Minibinder variants against a DUF2007 domain-containing protein

The target is a DUF2007 domain-containing protein from Bacteroidota, and the sequence used here may be a single domain of it. Its site is a mostly helical surface, with aliphatic and aromatic side chains bordered by polar and charged ones.

Target sequence: MHHKLLYIAATPIEADLIASFLESQSIRTTLEHYQMASVLPVGGDLSIKILVHEAQWERAFELLKTYVQQEKEDN

The binder is a 75-residue miniprotein with three helices. Starting sequence: AERLRRELREAERTHRRKQARRGRSPGALRIARDIRTVLRLMLVTIELIEREPSEASRRFFGRALAKALRLIALQ

Computed backbone of the complex, before any changes:
Amino acid sequence: MHHKLLYIAATPIEADLIASFLESQSIRTTLEHYQMASVLPVGGDLSIKILVHEAQWERAFELLKTYVQQEKEDN
Amino acid sequence: AERLRRELREAERTHRRKQARRGRSPGALRIARDIRTVLRLMLVTIELIEREPSEASRRFFGRALAKALRLIALQ
Repeated sequence: MHHKLLYIAATPIEADLIASFLESQSIRTTLEHYQMASVLPVGGDLSIKILVHEAQWERAFELLKTYVQQEKEDN
Repeated sequence: AERLRRELREAERTHRRKQARRGRSPGALRIARDIRTVLRLMLVTIELIEREPSEASRRFFGRALAKALRLIALQ
């Protein structure tokens, strides 16, 4: 039980950006996506799970909270 | 930094209105979503840089800006 789910990204670009953002704050991430389980014919909208070690999970959640709030409330 | 934050917010709103007025293919909708994601993470990162400047945070911001410009060029 070393890693916990932090966020599920809707696109590969969103996943890479969030992972890179967290890395800039010294938080290591792991991305889970279907690469070995199936070939998707529909052109690439995969849900990508972003996992963070349990020791850093609360810090990562706090950092990402502002991003989530801005996505919901932008006016 | 305050002006940059304001300009990024304005750009995100303009992009949303432009997207809402156009019919778009699934690929175009994905690009528009990715642009919004980049802009929101840039806004989050500006606030972090103002409080705790670091080379890693500034490097992330520069890469995110470059990504946003490339995505906009694809529209």

Every structure and outcome described here comes from computation, and none rests on experimental measurement.

In the starting model, binder helix 2 runs across target L17, I18, F21 and Y67, while helix 3 meets target S20, F21, S24 and Q25. All mutations are in the binder. Each mutant is made from, and compared with, the working design, meaning the best-ranked sequence up to that point.

1. D to P at position 34, together with E to D at position 52, ranks far worse than the starting design. Binder D34, in helix 2, hydrogen-bonds to target T11 and rests against T11 and I13, whereas binder E52 is in a loop with no steady partner. The mutant cannot be placed reliably on the target. Proline cannot make aspartate's hydrogen bond and tends to disrupt helices, so it is the likelier cause, though the two mutations are not separated.

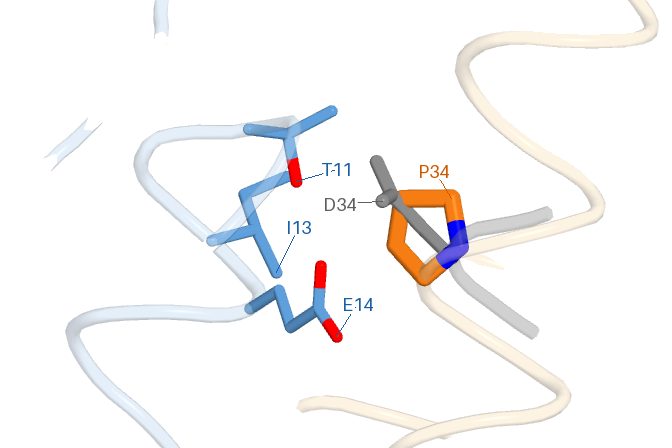
D to P at binder position 34 near target T11, I13 and E14, with the old side chain in gray, the new one in orange and target residues in blue. Each close-up shows one of several predicted models, with close polar atoms joined by dashes; the discussion ignores those that don't recur across predictions.

2. D to F at position 34, on its own, ranks far worse. The model no longer settles on a binding arrangement. Phenylalanine suits a helix better than proline does, but it is bulky and cannot hydrogen-bond to target T11, which suggests that this edge of the site prefers a short polar side chain.

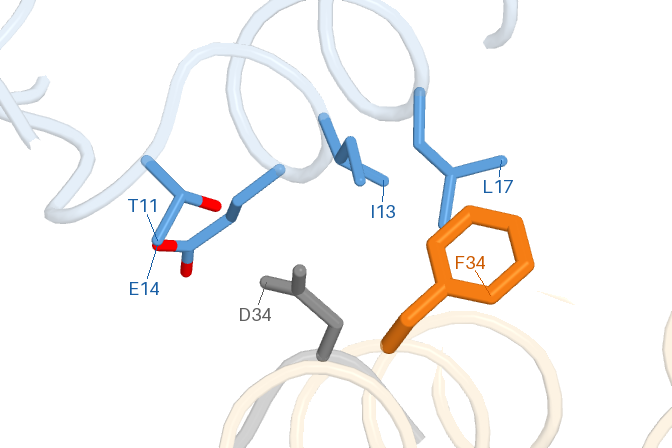
D to F at binder position 34, with target T11, I13, E14 and L17.

3. With F to L at position 60, the mutant ranks far worse. Binder F60 projects from helix 3 against target S20 and F21, and with leucine there the predicted complex becomes uncertain. Hydrophobic character alone seems insufficient; the reach and flat face of the ring probably matter.

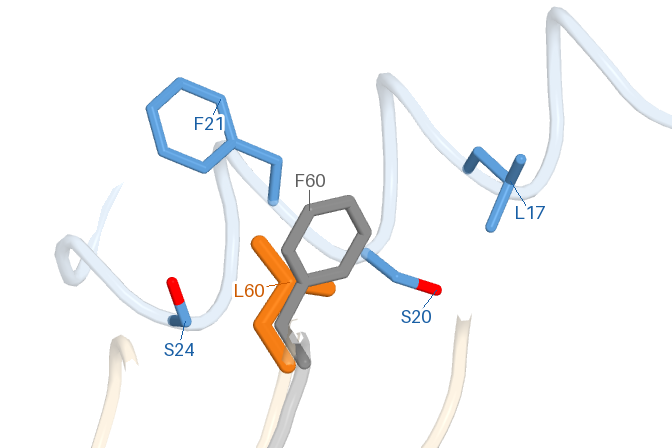
F to L at binder position 60, with target L17, S20, F21 and S24.

4. Combining R to S at position 13, D to Y at position 34 and F to L at position 60 gives a mutant that ranks far worse. Binder R13, in helix 1, has no lasting target contact, but the other mutations replace the hydrogen-bond partner of target T11 and the ring beside target F21. No dependable pose emerges. Leucine at 60 is enough for such a drop in mutant 3, so the effects of the other two cannot be read here.

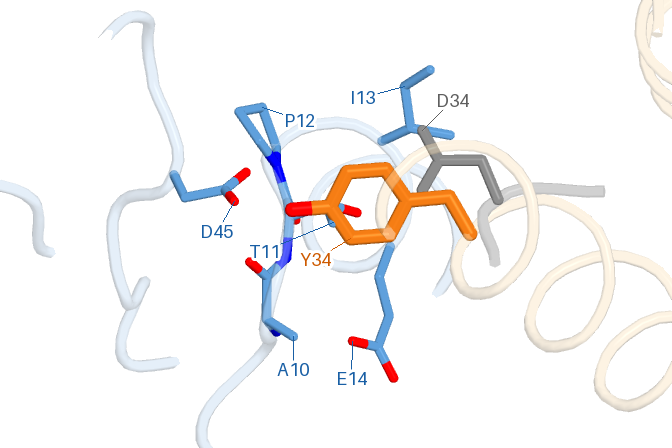
D to Y at binder position 34, laid onto the earlier design's pose, with target residues including T11, I13 and E14.

5. R to E at position 13, L to A at position 41 and F to W at position 60 together rank far worse. Binder L41, in helix 2, sits among target L17, I18, F21 and Y67, the hydrophobic center of the site. The mutant's position on the target is unresolved. Alanine may leave that center underfilled, and tryptophan may be too large beside target S20 and F21, but neither is tested apart from the other or from the charge reversal at 13.

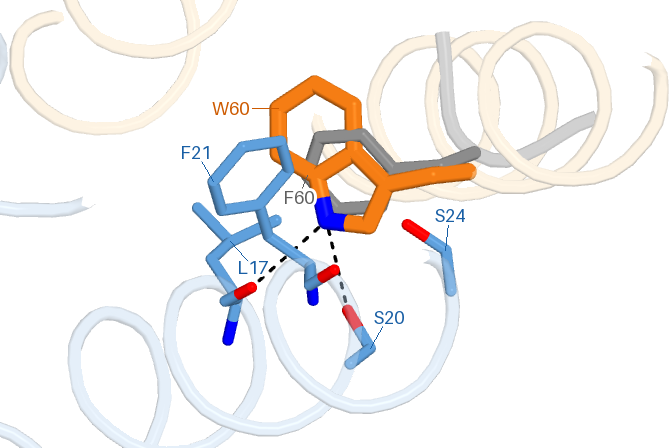
F to W at binder position 60, with target L17, S20, F21 and S24.

6. T to S at position 37 ranks far better. Threonine at this helix 2 position lies against target E14 and Y67, whereas serine hydrogen-bonds to Y67. Serine keeps the hydroxyl and drops the methyl group, which plausibly lets the hydroxyl turn toward the tyrosine in a tight space. This mutant becomes the working design.

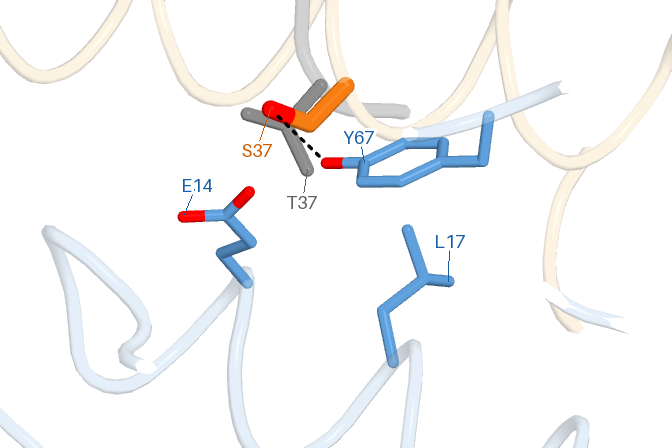
T to S at binder position 37, with target E14, L17 and Y67.

7. S to Y at position 37, paired with T to V at position 45, ranks far worse. Binder Y37 leans on target E14 without serine's hydrogen bond to target Y67, and binder D34 loses its hold on target T11. Binder R16 also stops packing against target D74. Some contacts improve: V45 in helix 2 meets target F21 more fully than threonine does, binder E52 forms a salt bridge with target R59, and binder F60 reaches target S24. These do not compensate. The large ring at 37 may shift helix 2, although valine could share the responsibility.

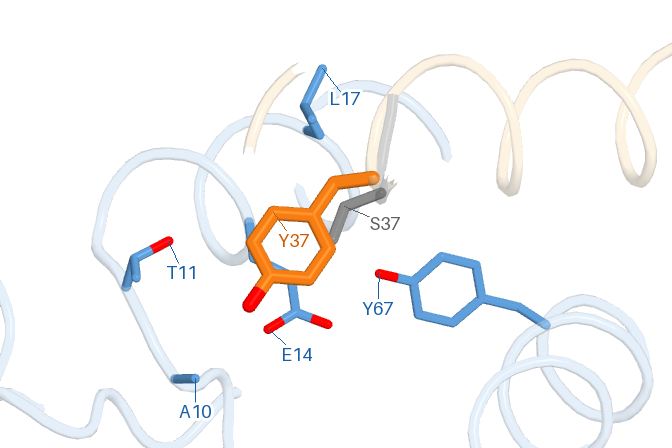
S to Y at binder position 37, with target A10, T11, E14, L17 and Y67.

8. The mutant carrying R to Y at position 16 and S to W at position 37 ranks far worse. In the working design, R16 in helix 1 makes a salt bridge with target D74, and binder S37 bonds to target Y67. The mutations remove both the charge and the small hydroxyl side chain, and the model finds no convincing fit. Crowding at 37 would agree with mutants 6 and 7, but the lost salt bridge may contribute.

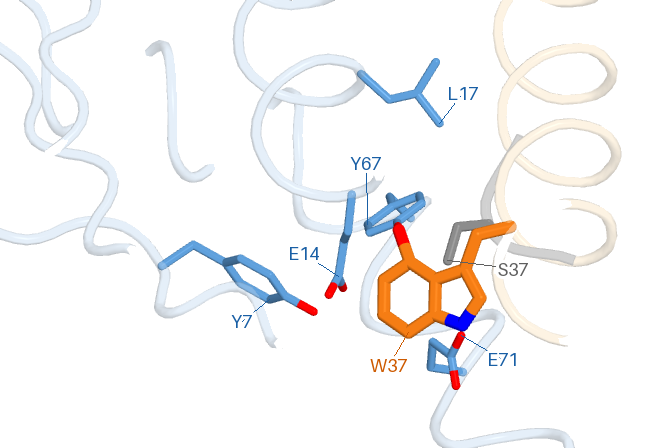
S to W at binder position 37, with target Y7, E14, L17, Y67 and E71.

9. R to K at position 30, F to G at position 60 and A to L at position 64 rank far worse as a set. Beforehand, R30 in helix 2 pairs with target D45, binder F60 covers target L17, S20 and F21, and A64 in helix 3 just grazes L17. Afterward, the complex is too uncertain for contacts to be assigned. Glycine removes the ring and favors helices poorly, making it a plausible cause, though not an isolated one.

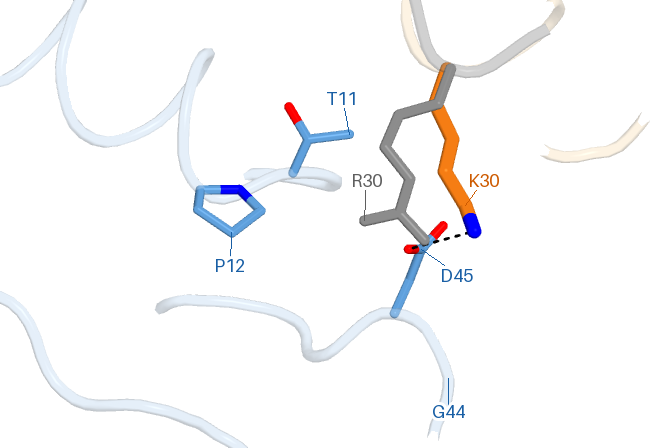
R to K at binder position 30, with target T11, P12, G44 and D45.

10. E to R at position 2, G to R at position 27 and L to H at position 65 together rank better. They lie in helices 1, 2 and 3 respectively, and none contacts the target consistently before or after, so contacts do not explain the gain. Replacing a helical glycine or adding positive charge opposite an acidic target might help. All three are carried forward.

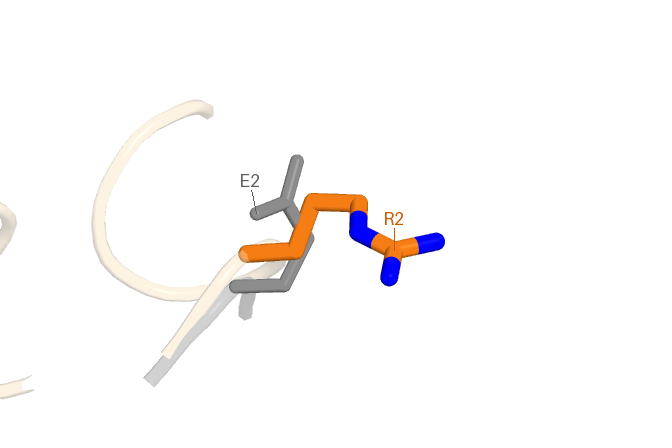
E to R at binder position 2, with no target residue close enough to be drawn.

11. R to E at position 63 leaves the ranking about the same. Arginine in helix 3 only brushes target S20, and glutamate has no steady contact. Elsewhere, binder S37 gains packing against target Y67, while binder L48 loses it with target Q25. This peripheral position appears to tolerate either charge, and the working design keeps R63.

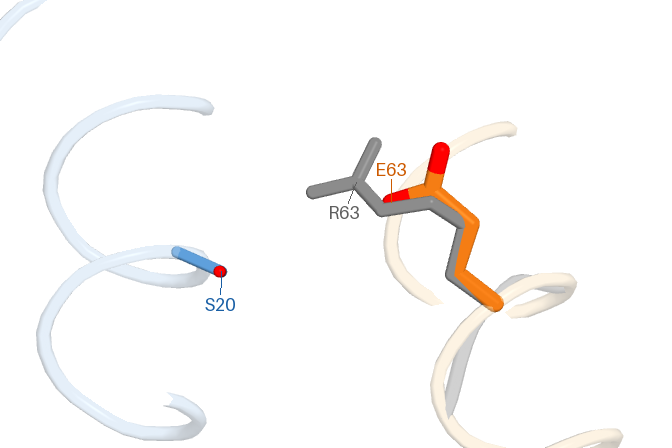
R to E at binder position 63, with target S20.

12. With R to Y at position 40 and L to M at position 41, the mutant ranks better. Binder R40, in helix 2, lies along target Y67, Q70 and E71 and forms a salt bridge with D74. Tyrosine keeps those neighbors, and both rests against and hydrogen-bonds to target D74. Methionine meets the same target residues as leucine: L17, I18, F21 and Y67. Binder F60 also reaches target S24, and binder E12 is no longer close to the like charge of target D74. The broad ring and flexible methionine may seat the helix more comfortably, but the gain belongs to the pair. Both enter the working design.

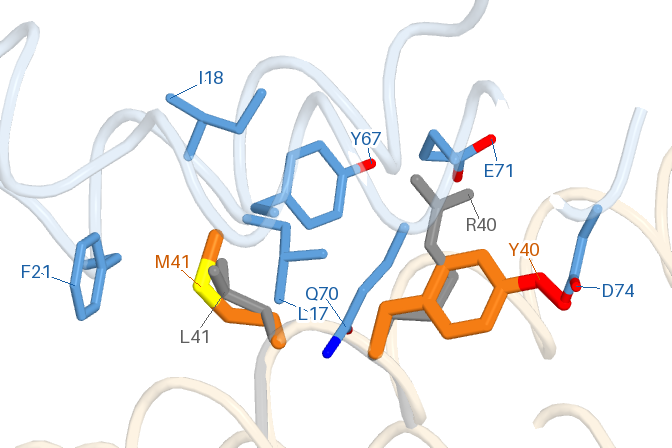
R to Y at binder position 40 and L to M at position 41, with target L17, I18, F21, Y67, Q70, E71 and D74.

13. Y to I at position 40 plus E to D at position 52 ranks about level with the working design. Isoleucine retains contact with target Y67 and Q70 but gives up E71 and D74. The shorter aspartate loses the salt bridge that binder E52 now makes with target R59. Meanwhile, binder R16 pairs with target D74, and binder R36 hydrogen-bonds to the backbone of target Q70 and E71, which may offset the losses. Neither mutation is kept.

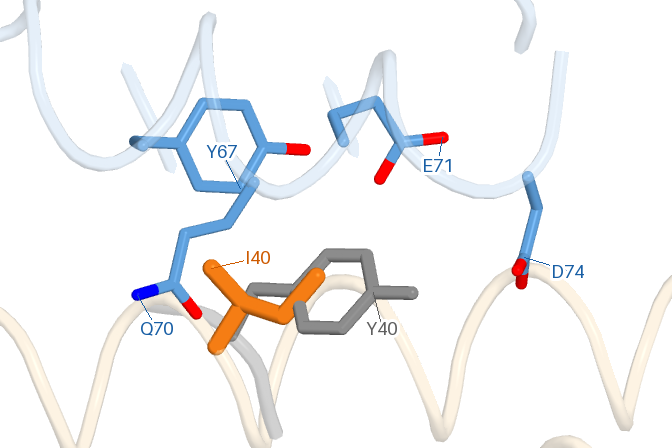
Y to I at binder position 40, with target Y67, Q70, E71 and D74.

14. M to R at position 41 ranks far worse. Methionine nestles among target L17, I18, F21 and Y67, and with arginine the model yields no trustworthy placement. Both side chains are long and flexible, so the likely problem is the cost of burying a charge in a hydrophobic patch.

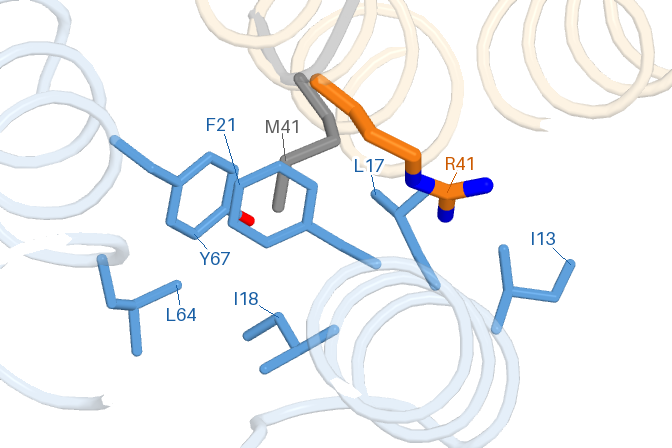
M to R at binder position 41, laid onto the earlier design's pose, with target residues including L17, I18, F21 and Y67.

15. After L to R at position 43, the ranking is essentially unchanged. Either side chain makes only glancing contact with target Q70. Unlike position 41, this helix 2 position probably points mostly away from the target, where a charge can stay solvated. The working design keeps L43.

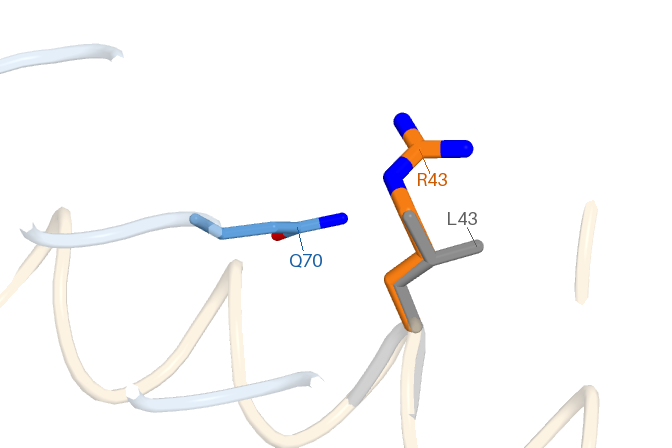
L to R at binder position 43, with target Q70.

16. L to A at position 43 with F to L at position 60 ranks worse. Position 43 still only skims target Q70. Leucine at 60 keeps target S20 and F21 but misses L17 and S24, both of which phenylalanine reaches. Binder L48 also comes away from target F21 and L63, and binder S57 loses its hydrogen bond to target Q25. Taken with mutant 3, this suggests that the ring helps seat this whole end of the interface.

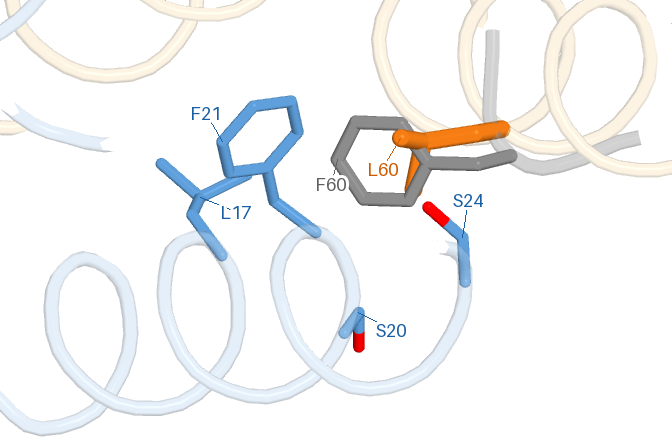
F to L at binder position 60, with target L17, S20, F21 and S24.

17. R to G at position 33 and V to L at position 38 produce a mutant that ranks far worse. Both are in helix 2. Glycine loses arginine's faint contact with target A10 and T11, while leucine lies against target L17 just as valine does. These small contact changes do not account for the drop. Glycine may loosen the helix beside binder D34, or leucine may crowd the interface.

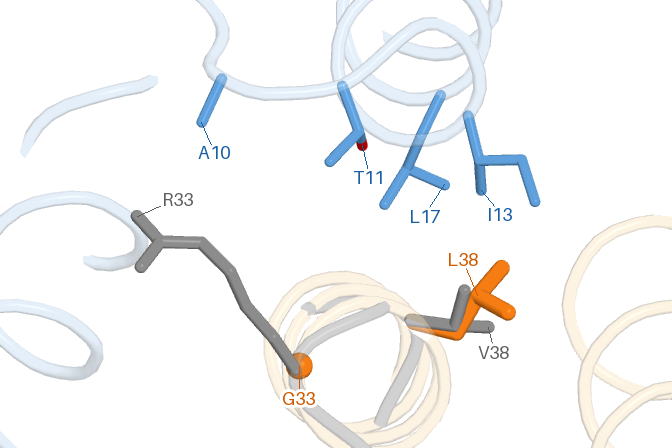
V to L at binder position 38 and R to G at position 33, with target A10, T11, I13 and L17.

The best design overall is mutant 12, which ranks far better than the start and has a confidently predicted interface. It carries E to R at position 2, G to R at position 27, T to S at position 37, R to Y at position 40, L to M at position 41 and L to H at position 65.

Final sequence: ARRLRRELREAERTHRRKQARRGRSPRALRIARDIRSVLYMMLVTIELIEREPSEASRRFFGRAHAKALRLIALQ

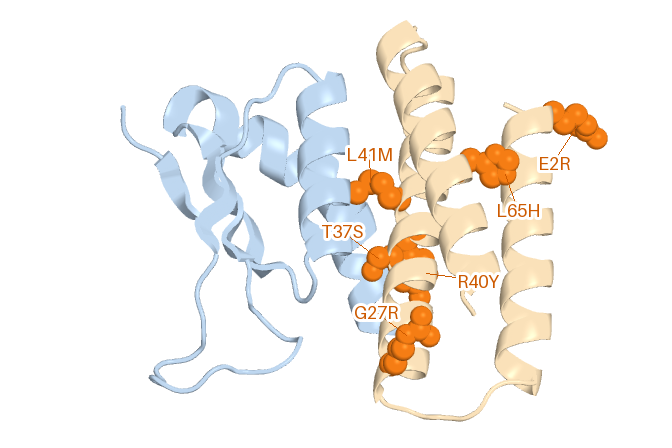
The whole final complex, with the target in pale blue, the binder in pale orange and side chains that differ from the start as orange spheres.

Against this target, the predictions favor a hydrophobic center framed by hydrogen bonds. Binder position 41 suits methionine or leucine against target L17, I18, F21 and Y67, with binder V38, V44 and L48 extending the nonpolar surface. Phenylalanine is the preferred residue among those tried at 60, where it spans target L17, S20, F21 and S24. Short polar side chains are favored nearby: aspartate at 34 for target T11, and serine at 37 for target Y67 and, in the final model, E71. Tyrosine at 40 is favored in combination with methionine at 41, although a mutant with isoleucine at 40 ranks similarly. Positions 43 and 63 tolerate changes of charge.

The predictions disfavor arginine at 41, leucine in place of the ring at 60, and a bulky hydrophobic residue at 34. On the less direct evidence of combined mutations, they also argue against large aromatics at 37, alanine at 41, and introducing proline or glycine into the contacting stretches of the helices.